The target is a bacterial RiboL-PSP-HEPN domain-containing protein, or possibly one domain of it.

Target sequence: MKSRQLNSQYQKITQLIKNTGISCGDNIELQGHWGKYICILAAGFLENAISEVYIPLVNSSSSPTVSNFTQKILEKIQNPKSSKFIEIAQSFKKEWGEELELFLSDENNRKDAIDSIMRNRHLIAHGKNTSISVVQVKEFLDKSVEVIDYIETQCGYNNSS

Starting minibinder sequence: MKKLTKKEKSKLKAYKKLIKILSKYNKDPKSQELLKEMQKAYDEKDIKALKKANNKFHKYKAS

Predicted complex (target, then binder):
Amino acid sequence: MKSRQLNSQYQKITQLIKNTGISCGDNIELQGHWGKYICILAAGFLENAISEVYIPLVNSSSSPTVSNFTQKILEKIQNPKSSKFIEIAQSFKKEWGEELELFLSDENNRKDAIDSIMRNRHLIAHGKNTSISVVQVKEFLDKSVEVIDYIETQCGYNNSS
Amino acid sequence: MKKLTKKEKSKLKAYKKLIKILSKYNKDPKSQELLKEMQKAYDEKDIKALKKANNKFHKYKAS
């Protein structure tokens, strides 16, 4: 990812996963609680990622007034499923939404990765049972990072000029 | 002083680590209130209360 803030947040999550993986031992109940907590952090990362990815483009392409309005809209998005990622990309450029949908729907299961994180966060928020593990969250998070990298490329951050 | 099984001692040790880490990363007043509830359950060695307080914390953080 090009964003320093997103890279920092990702590293904090992965370091926490590494540090807590040994601490739980074979305590299945606490492994489950760690899965829930890491899932919450991963969902918050993806919510933050939407504004962090698009705000630099908005700031470079529009007036301070339009940039401020757009930033407030992006920052209010909660629990973004893969369809929300497509919707936002499409709102900038129709071709971006179409390309992102293909990237999400290919054989790498990126759509499922985002949707699984968000579905499980929704279950936790309503006090419902979830079996998501720390290992599953890490796998889903890494596939979600591929989506963020793809969107950064669409925005032109990886291209000169 | 309550006598604890080996399995119960292992659970309490893991919850102690969980509370310490969660307290480090969750400084807002509501999180601290819920973590004090977990700490009280830990101090009383009440595993059922610990589980309930932990679920309450996660529900709050996910909302």
């Amino acid at each position: 990812m090009k964003s320093r803030q997103l890279n920092s947040q990702y590293q904090k999550i992965t370091q926490l996963i590494k540090n807590t993986g040994i601490s739980c031992g074979d305590n299945i109940e606490l492994q489950g609680h760690w899965g829930k907590y890491i899932c919450i952090l991963a969902a918050g990362f993806l919510e933050n990622a939407i504004s962090e990815v698009y705000i630099p483009l908005v700031n470079s392409s529009s007036s301070p007034t339009v940039s401020n309005f757009t930033q407030k809209i992006l920052e209010k998005i909660q629990n973004p499923k893969s369809s929300k990622f497509i919707e936002i990309a499409q709102s900038f450029k129709k071709e971006w939404g179409e390309e992102l949908e293909l990237f999400l729907s290919d054989e790498n299961n990126r759509k499922d990765a985002i949707d699984s994180i968000m579905r499980n966060r929704h279950l936790i928020a309503h006090g419902k049972n979830t079996s998501i593990s720390v290992v599953q969250v890490k796998e889903f998070l890494d596939k979600s990072v591929e989506v963020i990298d793809y969107i950064e490329t669409q925005c032109g951050y990886n291209n000169s000029s | 002083m309550k006598k604890l099984t080996k399995k119960e001692k292992s659970k309490l040790k893991a919850y102690k680590k969980l509370i310490k880490i969660l307290s480090k990363y969750n400084k807002d007043p509501k999180s601290q209130e819920l973590l004090k509830e977990m700490q009280k359950a830990y101090d009383e060695k009440d595993i059922k209360a610990l589980k309930k307080a932990n679920n309450k914390f996660h529900k709050y953080k996910a909302s």

Nothing here is measured in a lab: every structure and every effect on binding is a model's prediction.

Problem: Binder Lys17, in helix 1, grazes target Ser23, and binder Lys59, in helix 3, rests on target Gly127. Which way does predicted affinity move with Lys17→Asn and Lys59→Leu?

Solution: Downward, so the starting design remains the running best. The model cannot place this mutant on the target with confidence. Both changes remove a long, positively charged side chain, and either could be responsible.

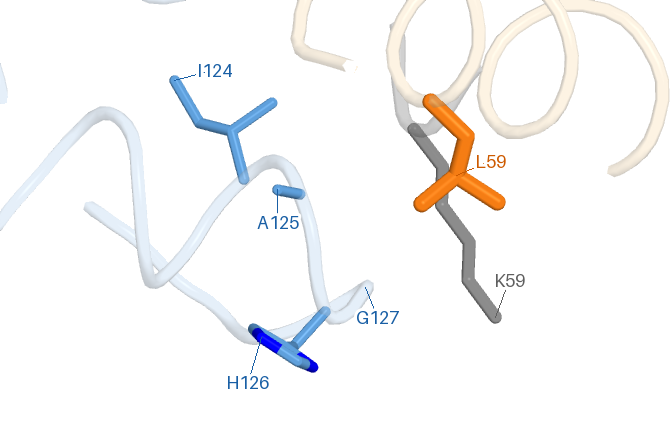
Lys59→Leu near target Ala125, His126 and Gly127, with the old side chain gray, the new one orange and target residues blue. Each close-up shows one of several predicted models, with close polar atoms joined by dashes; only those that persist from model to model count as bonds in the text.

Problem: Binder Ala62, at the end of helix 3, nestles against target Ile40, Ile124 and Ala125, while its backbone hydrogen-bonds to target Arg121. Is Ala62→Lys harmful or helpful to the complex?

Solution: Harmful, the model predicts, and it finds no convincing pose. A long, charged lysine probably fits poorly into a greasy spot that suits a methyl group.

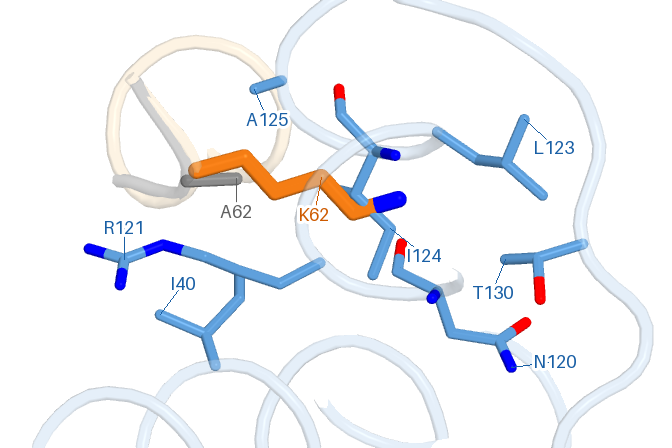
Ala62→Lys, overlaid on the earlier pose, with target Ile40, Arg121, Ile124 and Ala125.

Problem: Binder Lys51, in helix 3, has no consistent partner on the target. Is Lys51→Glu worth making?

Solution: Not for binding, where no change is expected, so it is not kept. Glu51 lies near the like charge of target Glu29, and binder Lys17 settles against target Ser23. Any repulsion seems too mild to matter.

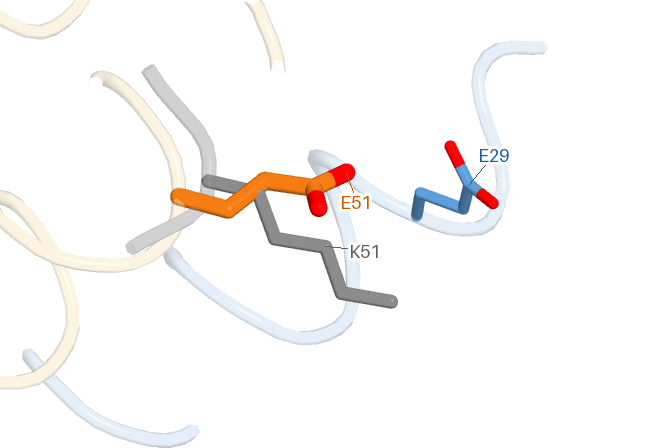
Lys51→Glu beside target Glu29.

Problem: Would the binder bind better or worse after Ala62→Leu, which replaces the methyl group tucked against target Ile40, Ile124 and Ala125?

Solution: Worse, by prediction, with no reliable placement. Leucine matches its hydrophobic neighbours chemically, so the likely trouble here is size.

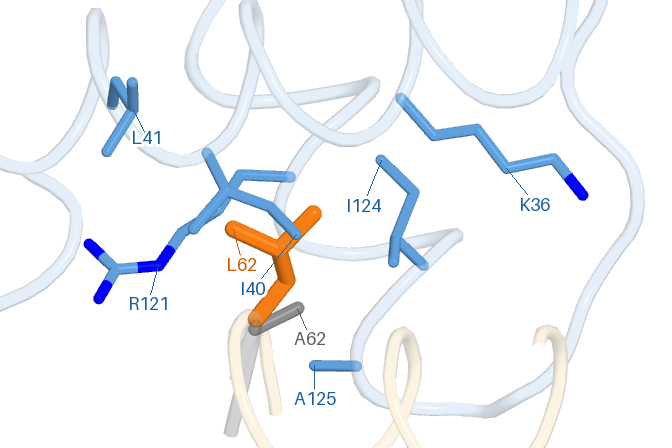
Ala62→Leu, overlaid on the earlier pose, with target Ile40, Ile124 and Ala125.

Problem: Binder Leu18, in helix 1, leans on target Trp34, and binder Phe57, in helix 3, on target Tyr37. What do Leu18→Ala and Phe57→Tyr do to target engagement?

Solution: Probably weaker engagement, according to the model, which leaves the pose unresolved. Alanine may fall short of the tryptophan, or tyrosine's hydroxyl may be awkward to accommodate. This mutant cannot separate the two.

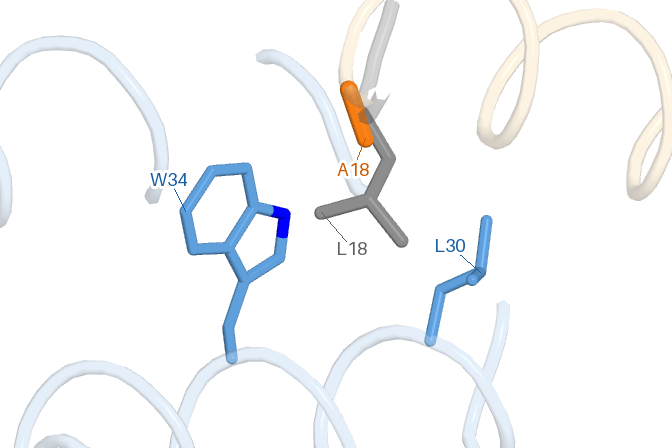
Leu18→Ala, overlaid on the earlier pose, with target Leu30 and Trp34.

Problem: Binder Ser10, in helix 1, only brushes target Asn27, while binder Phe57 lies against target Tyr37. True or false: Ser10→Tyr with Phe57→Trp costs some binding.

Solution: True; binding is predicted to fall, and no dependable pose emerges. Both changes add bulk, so crowding at either site is plausible.

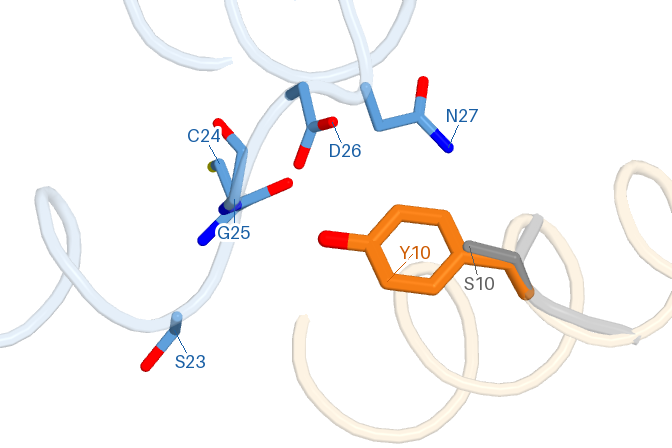
Ser10→Tyr, overlaid on the earlier pose, with target Ser23, Asp26 and Asn27.

Problem: Binder Ile21, in helix 1, sits against target Trp34. Which way does Ile21→Tyr move affinity?

Solution: Nowhere; predicted affinity stays about the same, and isoleucine stays. Tyr21 keeps the Trp34 contact, reaches target Leu16 and Asn19, and hydrogen-bonds to Asn19. There seems to be room for a ring, but extra contacts do not guarantee a gain.

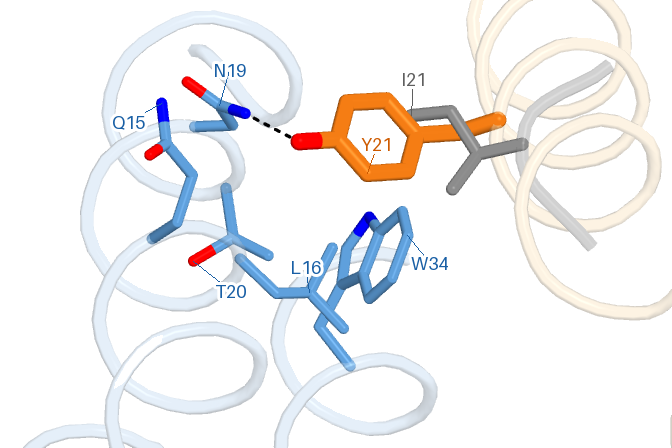
Ile21→Tyr with target Leu16, Asn19 and Trp34.

Problem: Binder Lys17 just skims target Ser23, and binder Lys51 lacks a steady contact. Are Lys17→Arg and Lys51→Ala together harmful or helpful?

Solution: Neither; the prediction is roughly neutral, and the pair is dropped. Arg17 lies against target Ser23 and hydrogen-bonds to it, while Ala51 hardly reaches target Glu29. A hydrogen bond at the rim may do little more than replace one to water.

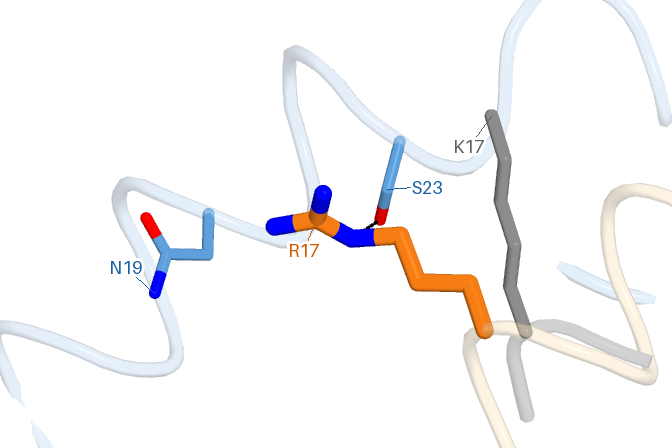
Lys17→Arg with target Asn19 and Ser23.

Problem: Binder Phe57 contacts target Tyr37, and binder Ala62 meets target Ile40, Ile124 and Ala125. Is it worth combining Phe57→Trp with Ala62→Thr?

Solution: Probably not. Predicted binding falls, and the mutant's position on the target is uncertain. Threonine's branched side chain may crowd the alanine's niche, but the larger ring at 57 could equally be the cause.

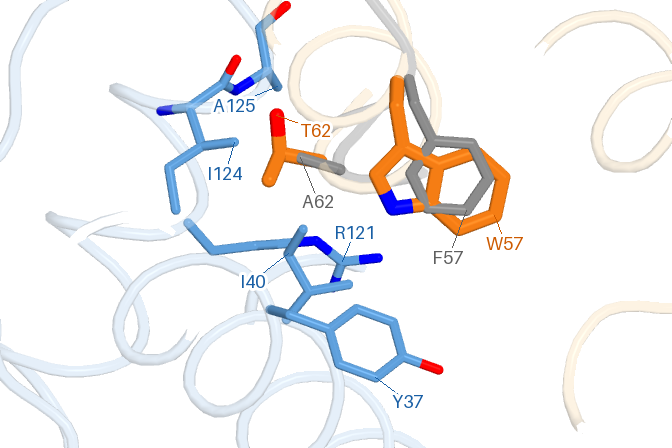
Ala62→Thr and Phe57→Trp, overlaid on the earlier pose, with target Tyr37, Ile40, Ile124 and Ala125.

Problem: Binder Lys51 has no regular partner, and binder Lys59 touches target Gly127. Would binding be better or worse after Lys51→Arg and Lys59→Arg?

Solution: Neither; it is expected to be similar, so the starting design stands. Arg51 forms a salt bridge with target Glu29, Arg59 keeps the Gly127 contact, and binder Lys17 rests on target Ser23. With glutamate also neutral at 51, charge there appears to count for little.

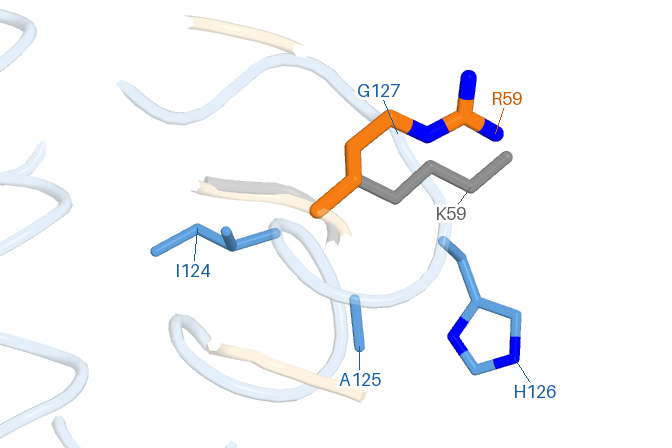
Lys59→Arg with target Ala125, His126 and Gly127.

Problem: In helix 3, binder His58 presses on target Tyr37, and binder Lys61 on target Ile40. What is the consequence of His58→Lys and Lys61→Glu for engagement?

Solution: Probably weaker engagement in the model, which settles on no clear arrangement. One change removes a ring and puts positive charge near target Lys36; the other shortens a side chain and reverses its charge. Either might hurt.

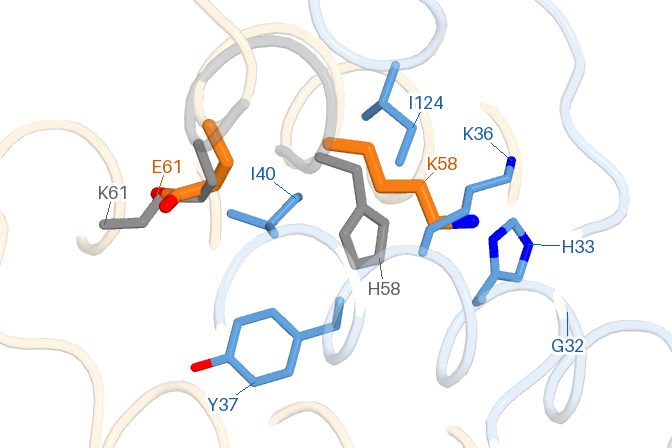
His58→Lys and Lys61→Glu, overlaid on the earlier pose, with target Lys36, Tyr37 and Ile40.

Problem: True or false: Ala62→Tyr, at the binder's contact with target Ile40, Ile124 and Ala125, costs some binding.

Solution: True, as predicted binding drops and the pose becomes doubtful. Charged, aliphatic and aromatic replacements have each done this alone, which points to a shortage of space.

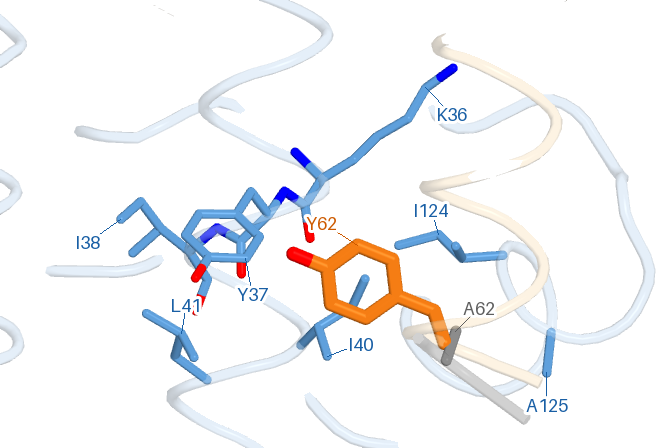
Ala62→Tyr, overlaid on the earlier pose, with target Tyr37, Ile40, Ile124 and Ala125.

Problem: Binder Asn54, in helix 3, hydrogen-bonds to target His33. Which way does affinity move with Asn54→Phe?

Solution: Upward, by a large predicted margin, and this mutant becomes the running best. Phe54 packs against His33. Binder His58 now hydrogen-bonds to that histidine and touches target Lys36, while binder Tyr15 packs against target Glu29. A broad ring probably covers His33 better than a small amide does, helping its neighbours settle too.

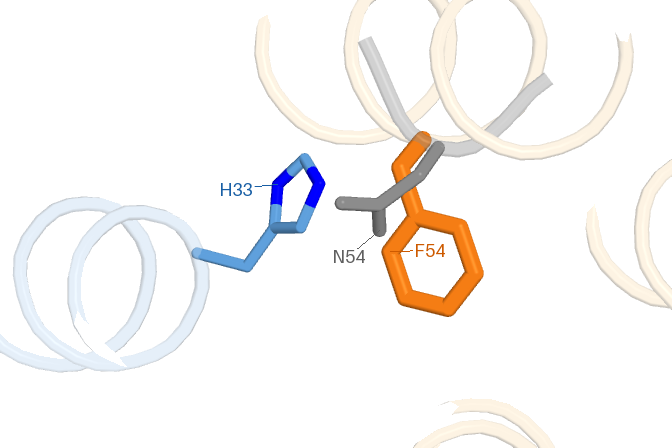
Asn54→Phe beside target His33.

Problem: In the new running best, binder Ile21 still contacts target Trp34. Is Ile21→Gln harmful or helpful?

Solution: Harmful, the model says, so isoleucine is retained. Gln21 still touches Trp34, but binder Tyr15 loses its packing against target Glu29. Given that tyrosine was tolerated earlier, the tryptophan seems to prefer a sizeable nonpolar surface to a flexible amide.

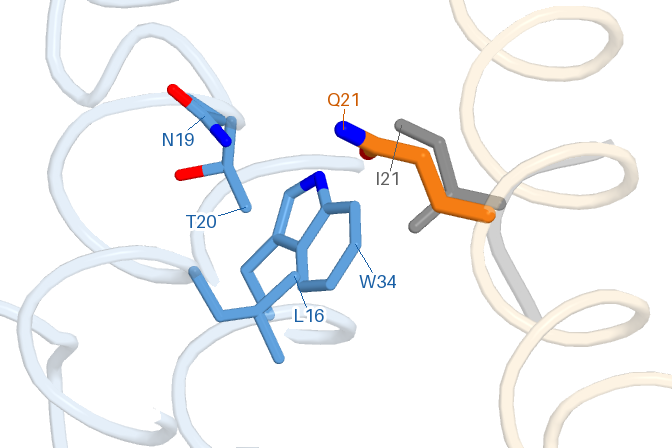
Ile21→Gln with target Leu16, Asn19 and Trp34.

Problem: Binder Tyr15, in helix 1, lies across target Glu29, Leu30 and His33, hydrogen-bonding to the glutamate and the histidine. Is Tyr15→Arg worth making?

Solution: Probably not: predicted binding falls steeply, and the model has no trustworthy pose. Arginine could in principle pair with Glu29, but it likely cannot replace a rigid ring that both packs and positions a hydroxyl.

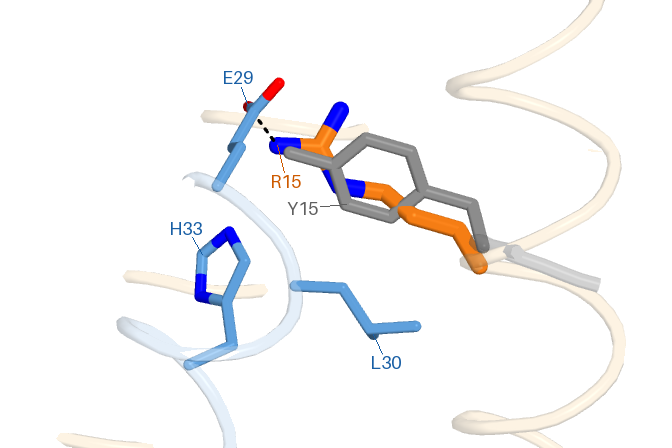
Tyr15→Arg with target Glu29, Leu30 and His33.

Problem: Binder Phe54 covers target His33, and binder Lys59 now rests on target Ala125. Would binding be better or worse after Phe54→Leu and Lys59→Phe?

Solution: Much worse, by prediction. Leu54 still touches His33, and Phe59 meets target Ala125 and His126. However, binder His58 loses its hydrogen bond to His33, and binder Tyr15 its packing on target Glu29. Both arrived with Phe54, which makes losing that ring a suspect, though Phe59 may share the blame.

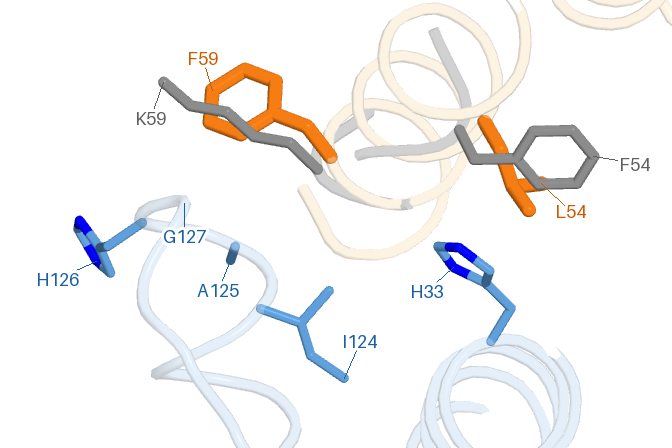
Lys59→Phe and Phe54→Leu with target His33, Ala125 and His126.

Problem: In the running best, binder Lys51 lies against target Glu29. What does Lys51→His do to target engagement?

Solution: Probably much stronger engagement, the model predicts, making this the new running best. His51 keeps the Glu29 contact and both packs against and hydrogen-bonds to target His33. Glutamate, alanine and arginine made no such contact, so reaching His33 likely matters more than charge. Those mutants lacked Phe54, however, which may also play a part.

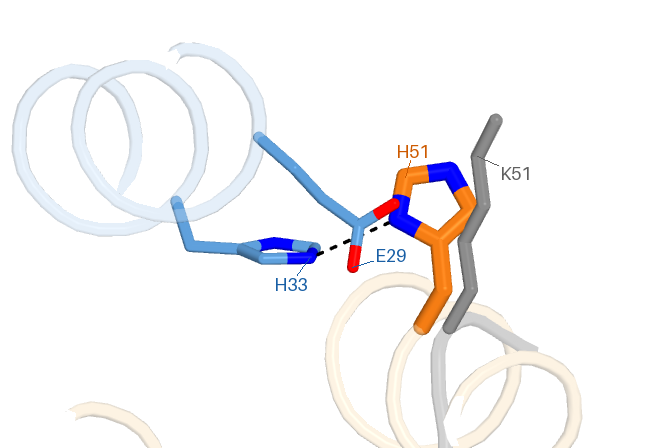
Lys51→His with target Glu29 and His33.

Problem: In helix 1, binder Lys11 touches target Asn27, and binder Leu18 touches target Trp34. True or false: Lys11→Thr with Leu18→Met costs some binding.

Solution: False; predicted binding improves, and both changes join the running best. Thr11 hydrogen-bonds to Asn27, while Met18 spreads across target Leu30, His33 and Trp34. Flexible methionine may fill this patch more fully, but the gain cannot be assigned to either change alone.

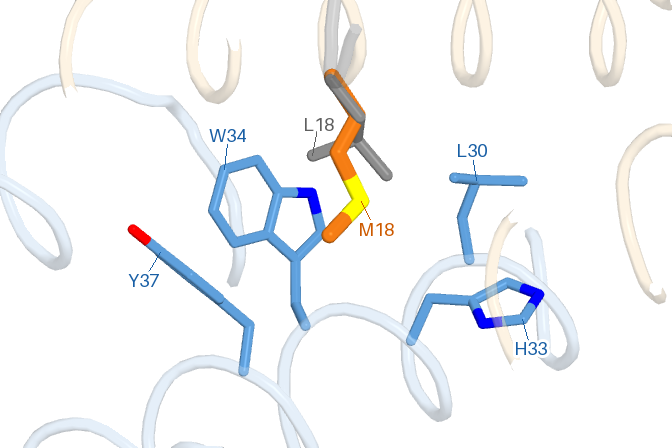
Leu18→Met with target Leu30, His33 and Trp34.

Problem: Binder Asn26, in a loop, hydrogen-bonds to target Tyr37, and binder Ala62 still sits against target Ile40, Ile124 and Ala125. Which way does affinity move with Asn26→Val and Ala62→Asp?

Solution: Sharply downward in the prediction, with no credible pose, so neither is kept. Valine's side chain cannot hydrogen-bond, and aspartate brings bulk and charge to a tight hydrophobic site. Both could contribute.

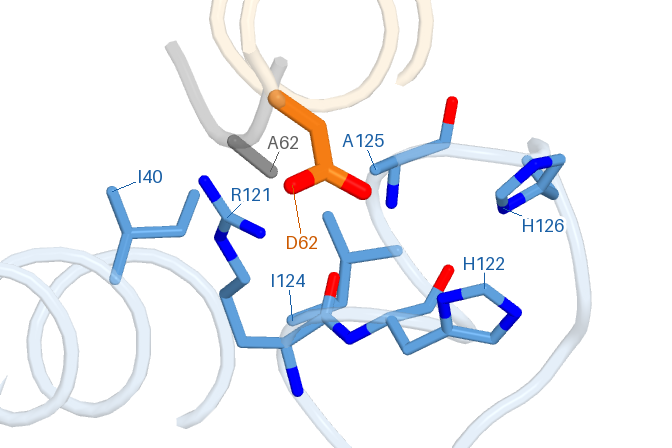
Ala62→Asp, overlaid on the earlier pose, with target Ile40, Arg121, Ile124 and Ala125.

The best design overall carries Lys11→Thr, Leu18→Met, Lys51→His and Asn54→Phe. It is predicted to bind far better than the starting design, with a confidently modelled interface.

Final sequence: MKKLTKKEKSTLKAYKKMIKILSKYNKDPKSQELLKEMQKAYDEKDIKALHKAFNKFHKYKAS

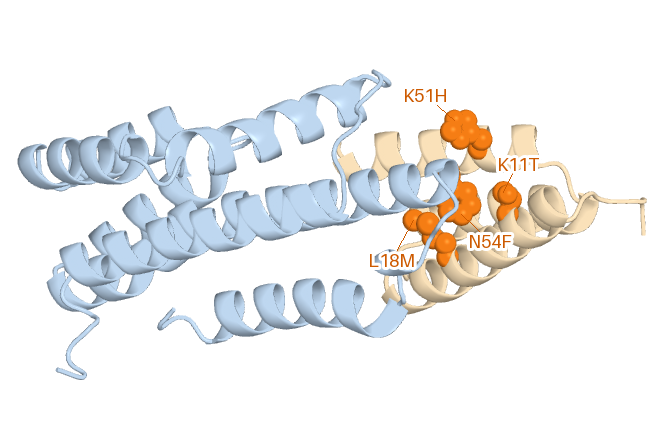
The whole final complex, with the target pale blue, the binder pale orange and side chains that differ from the start as orange spheres.

Above all, the predictions favor surrounding target His33 with rings. Binder Phe54 supplies packing, while Tyr15, His51 and His58 supply both packing and hydrogen bonds. The single changes at 15, 51 and 54 give the clearest evidence.

Beside that cluster, the predictions favor nonpolar cover for target Leu30 and Trp34, provided by binder Ala14, Met18 and Ile21, and a hydrogen bond from Thr11 to target Asn27, although Thr11 and Met18 are only tested together. Target Tyr37 is held by binder Leu22, Asn26, Phe57 and His58, and target Ile40 by Lys61 and Ala62. Keeping these is the cautious choice. Position 62 in particular appears to need alanine's small size to fit against target Ile40, Ile124 and Ala125.

The predictions argue against anything larger at 62, arginine in place of the ring at 15, and a polar amide at 21. They offer little reward for adding a salt bridge to target Glu29 or hydrogen bonds to target Asn19 and Ser23. What they favor is close, largely aromatic packing around target His33.